Client: The site centres on a leucine that juts from a short helix beside an exposed strand edge. The target is a bacterial cupin type-2 domain-containing protein: MTSPTLESFTAQSLDEGFDEIIVREWTADLKLDTHTHPFDVSAYVARGEYWLTLGEEVKHLQAGDFFRLARDVPHAELYGSEGATVWVARAN

The starting design is a 64-residue minibinder: MEEEPERPILEARLETEDGKVYILRFESEDSDLEELREAFLRMIDVIVKRKGAPRVSEIYLKIY

Modelled complex:
Amino acid sequence: MTSPTLESFTAQSLDEGFDEIIVREWTADLKLDTHTHPFDVSAYVARGEYWLTLGEEVKHLQAGDFFRLARDVPHAELYGSEGATVWVARAN
Amino acid sequence: MEEEPERPILEARLETEDGKVYILRFESEDSDLEELREAFLRMIDVIVKRKGAPRVSEIYLKIY
Repeated sequence: MTSPTLESFTAQSLDEGFDEIIVREWTADLKLDTHTHPFDVSAYVARGEYWLTLGEEVKHLQAGDFFRLARDVPHAELYGSEGATVWVARAN
Repeated sequence: MEEEPERPILEARLETEDGKVYILRFESEDSDLEELREAFLRMIDVIVKRKGAPRVSEIYLKIY
């Protein structure tokens, strides 16, 4: 499976109704306690890795991985030792 | 998603004729500003072409 470009990620996200596109840079070893947000997220990890905690499940997300997270779903995050670059689309 | 980190941001706000606002934001860590700028401009073009955003209502750069 061919990895997306930022352009293709953005185009597809816009076509799916997302209205905010963010290229996020996360610092090494950042730990985010459980929180929610009032928008849907579709994301692609372009560099690095992090661990996403969803209730009792922990998902390891690394470069090449996609994930989606509905609004108001509690989650926590831990970023790897080299940080991460994540392309994020939000539907507000 | 998490609180804002303290780092440079390029942000564009694009408004279509029907009043819909699209936001493009790039965060920088220590990246080459030239490379970041090129990607940012390409992505504005993607939004304009896809959503008929005739106006970029705001572009700014925040530098630390």

How do they fit together?

Consultant: Every structure and binding outcome here is computed, not measured. I label target residues as such; the rest are the binder's. Your leucine, target L14, touches Y22, I47, R50 and K51. On the binder's second strand, I23, R25 and E27 form backbone hydrogen bonds along target D19, I21 and V23. M43 and V46 lie against the target helix, while R42 and R50 form salt bridges with target E7 and D15, respectively. The best design so far is our reference, beginning with this one.

Client: Is the E2N/R50K design worse at binding than the reference?

Consultant: No, they're predicted to be comparable, so the reference stays. Loop position 2 only grazes the target either way. In this pose, K50 takes over arginine's packing against target A11 and L14 and its salt bridge with target D15.

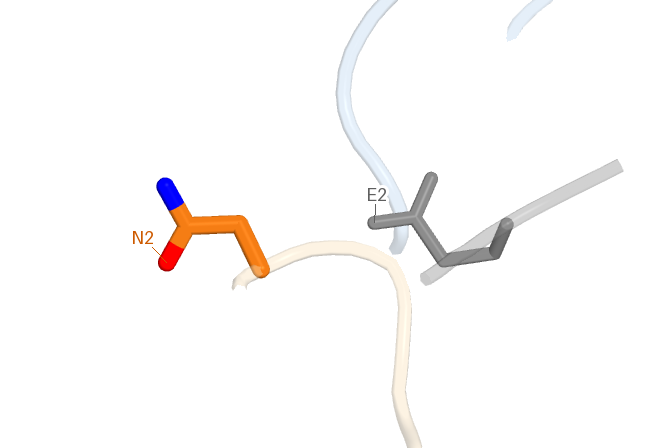
E2N, with the old binder laid onto the new pose and no target residue near enough to draw; close-ups show old side chains gray, new ones orange and target residues blue. Each close-up shows one of several predicted models, with close polar atoms joined by dashes; some don't hold up in repeat predictions, and the text doesn't count them.

Client: How would E15Q/Y22N change the interaction?

Consultant: It's predicted to strengthen it, and this becomes the reference. Position 15, on the first strand, has no lasting target contact. The smaller N22 only brushes target L14 and D19, where tyrosine packs. The pose shifts: I47 reaches target T10, while R42 loses its salt bridge and K51 leaves target L14. These contacts don't clearly explain the gain, and neither mutation is isolated.

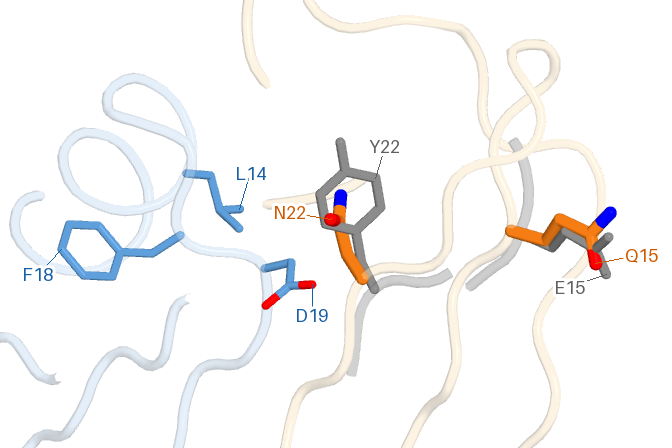
E15Q/Y22N, with target L14, F18 and D19.

Client: How does M43I look for binding?

Consultant: Poor; predicted binding deteriorates sharply. From the binder helix, methionine reaches target L6, E7 and T10; isoleucine keeps only the first. The pose shifts and I47 loses its packing. A shorter, branched side chain probably can't span this gap.

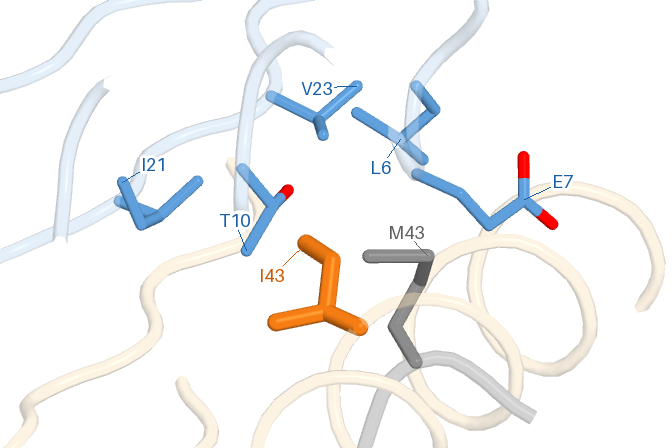
M43I, with target L6, E7, T10, I21 and V23.

Client: Is R25E/F26Y worse than the reference?

Consultant: Yes, far worse in the prediction, with no reliable pose. R25 forms a salt bridge with target E20, which glutamate might repel. Tyrosine adds a hydroxyl where F26 meets the nonpolar target V23. Either strand mutation could be responsible.

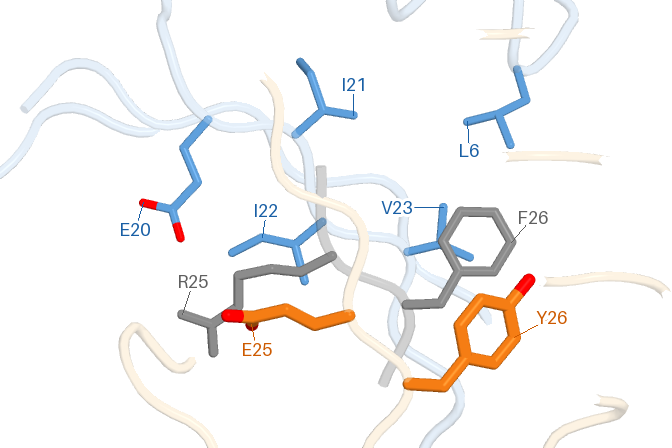
R25E/F26Y laid onto the earlier pose, with target L6 and E20 through V23.

Client: What would P5V/R50K do to the interaction?

Consultant: It's expected to weaken it greatly. Loop position 5 loses a faint contact with target W26. K50 still touches target L14 but loses target A11 and the salt bridge, and M43 leaves the target helix as the pose shifts. This pair alone can't separate the two effects.

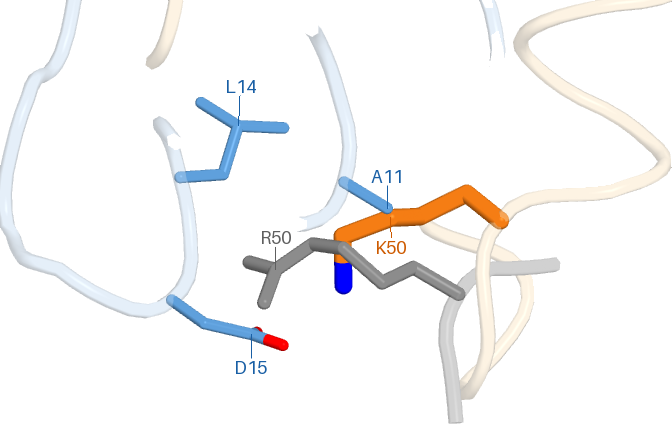
R50K, with target A11, L14 and D15.

Client: How does R50K look by itself?

Consultant: Poor; computed binding falls steeply, and the binder can't be placed with confidence. Arginine's reach and broad charged group may let it cover target A11 and L14 while pairing with target D15. Lysine is tolerated alongside E2N in the starting design, so the preference seems to depend on context.

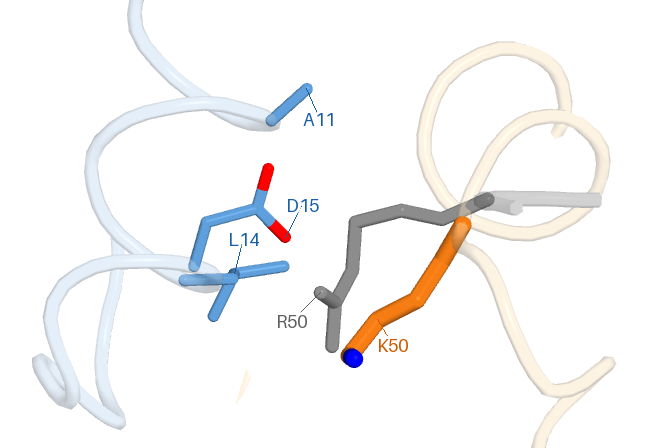
R50K laid onto the earlier pose, with target A11, L14 and D15.

Client: Is R25T worse at binding than the reference?

Consultant: Yes, it's predicted to be much worse, without a dependable pose. Threonine generally suits strands, but is probably too small and polar to make up for arginine's packing on target I22 and salt bridge with target E20.

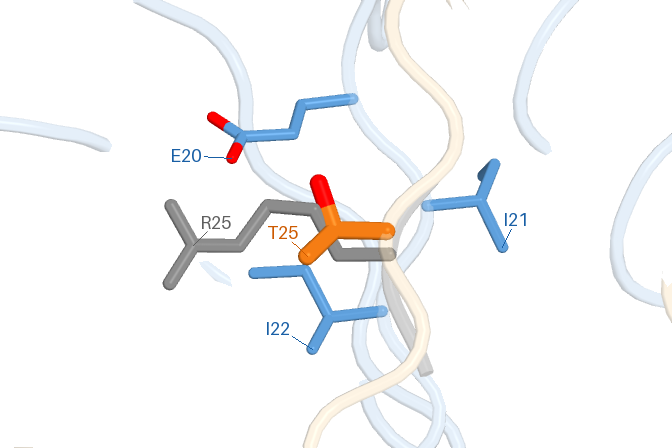
R25T, with target E20, I21 and I22.

Client: How would I47L change the interaction?

Consultant: It would weaken it severely, by the prediction, leaving the pose uncertain. I47 sits on the binder helix against target T10 and L14. Leucine is similarly hydrophobic but branches differently, which suggests that shape matters here.

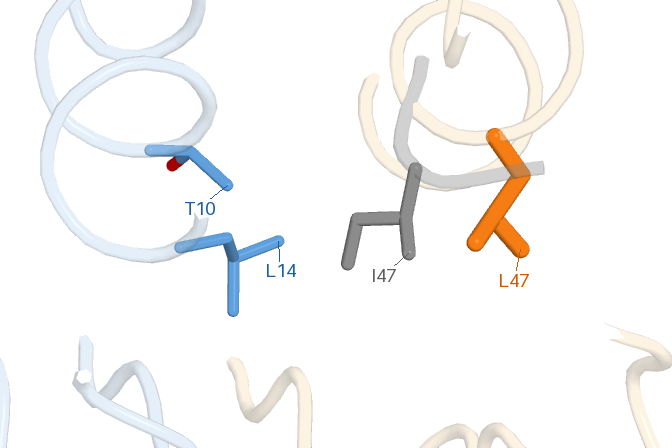
I47L laid onto the earlier pose, with target T10 and L14.

Client: How does E3L look?

Consultant: Unremarkable, with predicted binding about unchanged. E3, in the N-terminal loop, rests against target H35, whereas leucine finds no steady partner. That contact appears dispensable.

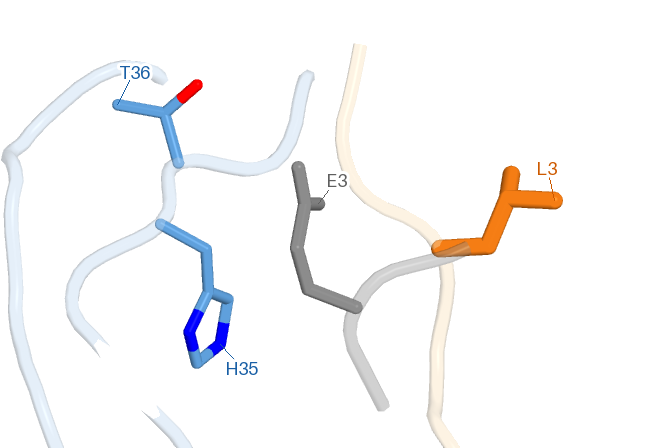
E3L, with target H35 and T36.

Client: Is E3Q/E4K worse than the reference?

Consultant: No, they're computed to be comparable. The loop loses its contact with target H35, along with E4's salt bridges to target R24 and R90. Such pairs may contribute little on an exposed, probably mobile tail.

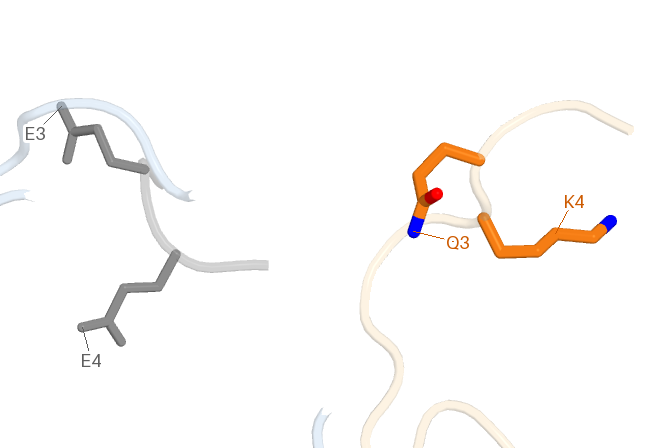
E3Q/E4K, with the old binder laid onto the new pose and no target residue near enough to draw.

Client: Would E2S change the interaction?

Consultant: Likely not, according to the prediction. E2 has no stable contact, and serine merely skims target H35. The reference still carries just E15Q/Y22N.

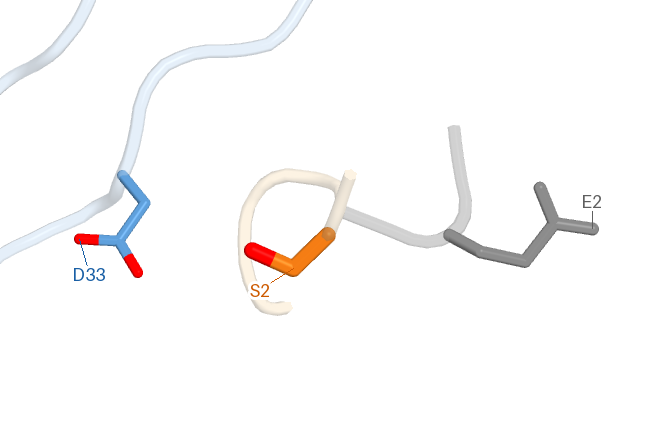
E2S, with the old binder laid onto the new pose and target D33 shown.

Client: How does R25I look for binding?

Consultant: Promising: predicted binding improves, and this becomes the reference. Position 25 gives up its backbone bonds, its salt bridge with target E20 and its closeness to the like-charged target R90, and packs against target V23 instead. The strand pairing slips by one residue: N22 replaces I23 opposite target D19 and I21 and also hydrogen-bonds to target E20, while V21 meets target L14. Threonine also removes the charge and is also branched, so isoleucine's larger nonpolar surface probably makes the difference.

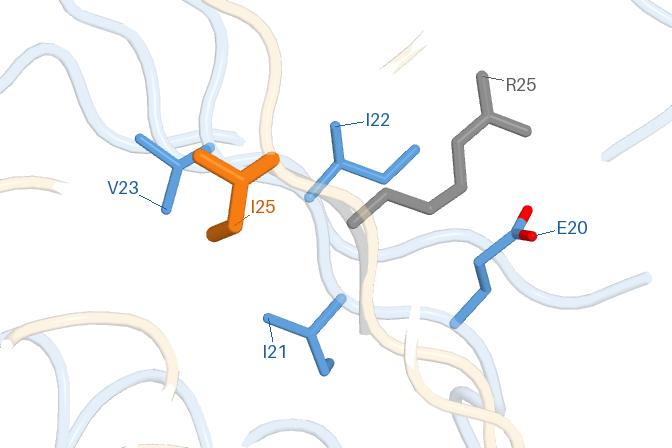
R25I, with target E20 through V23.

Client: Is L24T/E27H worse than this reference?

Consultant: Yes, predicted binding is far worse, and no trustworthy pose emerges. L24 now pairs its backbone with target I21 and V23 and packs against target E20 and I22, while E27 in the loop hardly reaches target E25. Losing leucine's packing seems the likelier cause, though it isn't isolated.

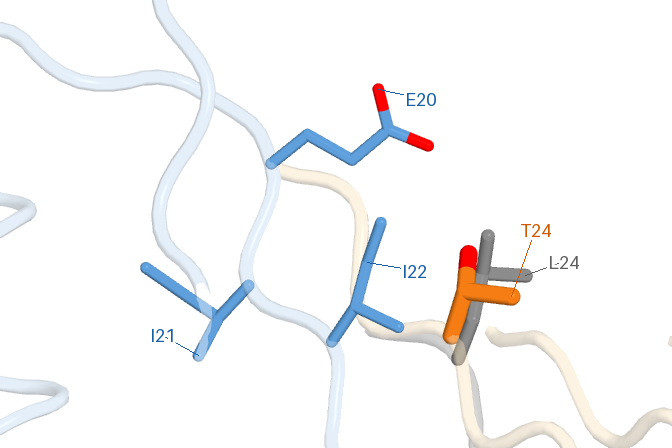
L24T, with target E20, I21 and I22.

Client: How would E2D/N22Q change the interaction?

Consultant: It's expected to weaken it greatly, with no clear placement. E2 has no lasting contact, so suspicion falls on N22Q, without proof. Glutamine's extra methylene could misalign the hydrogen bond to target E20.

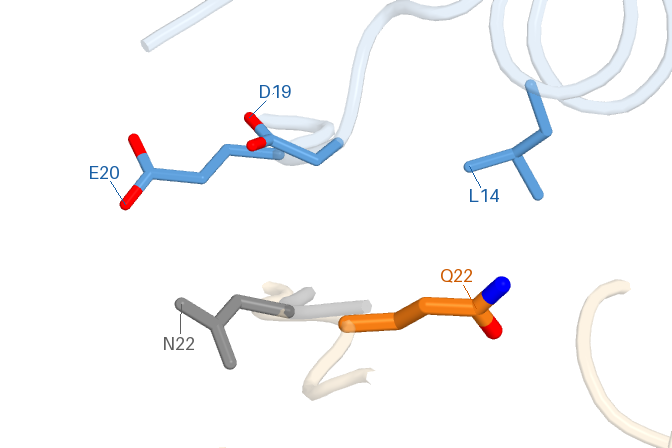
N22Q, with target L14, D19 and E20.

Client: How does V46L look?

Consultant: Poor; modelled binding deteriorates sharply. Leucine keeps valine's contacts with target E7 and A11 and adds target T10. However, I47 loses that same threonine, and M43 loses target V23. Extra bulk on this helix may displace its neighbours.

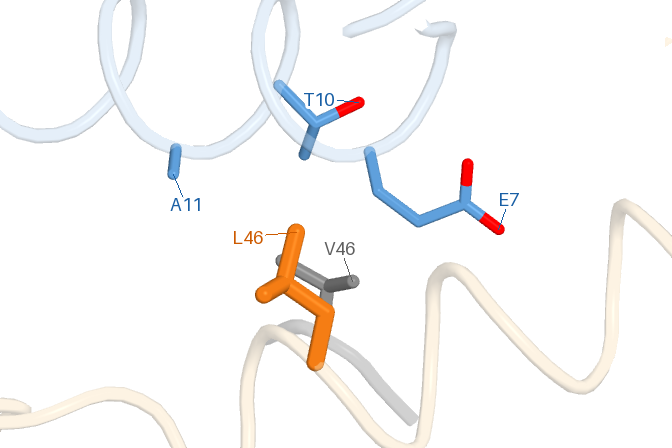
V46L, with target E7, T10 and A11.

Client: Is N22Y worse at binding than the reference?

Consultant: Yes, far worse by prediction. Tyrosine packs against target I21 but loses asparagine's hydrogen bonds. The strand slips again: V21 leaves target L14 and pairs with target D19 and I21, and E6 loses its salt bridge with target R24. Asparagine seems to help hold the strand's alignment in this background.

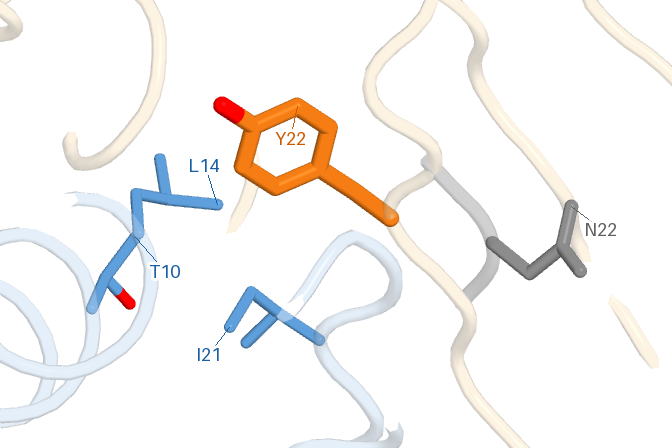
N22Y, with the old binder laid onto the new pose and target T10, L14 and I21 shown.

Client: Which design comes out best?

Consultant: E15Q/Y22N/R25I, which has a confidently modelled interface and is predicted to bind far better than the start: MEEEPERPILEARLQTEDGKVNILIFESEDSDLEELREAFLRMIDVIVKRKGAPRVSEIYLKIY

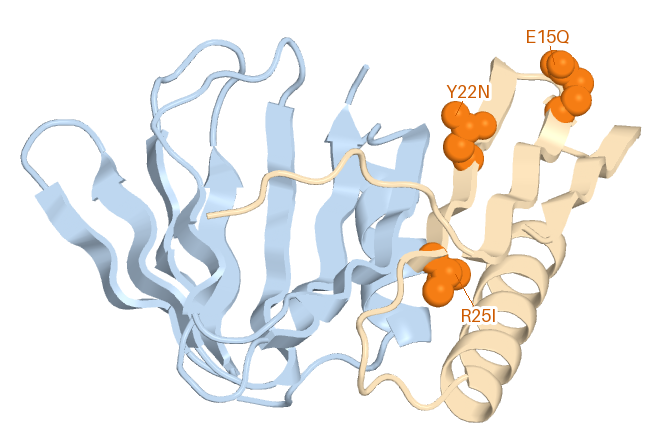
The final complex, with the target pale blue, the binder pale orange and side chains that differ from the start as orange spheres.

Client: So what does this target want from a binder?

Consultant: The predictions favor a strand paired with target D19, I21 and V23 through N22, L24 and F26. They prefer a short amide at position 22, beside target E20, and hydrophobic side chains around it: V21 on target L14, L24 and F26 on target I22, and I25 on target V23.

Against the target helix, they favor long, flexible M43, compact V46 and branched I47, flanked by R42 and R50 pairing with target E7 and D15. Even conservative swaps at 43, 46, 47 and 50 can be costly. They also argue against tyrosine at 22 and threonine at 25, and less certainly against glutamine at 22 and threonine at 24. Positions 2 to 4 appear to matter little.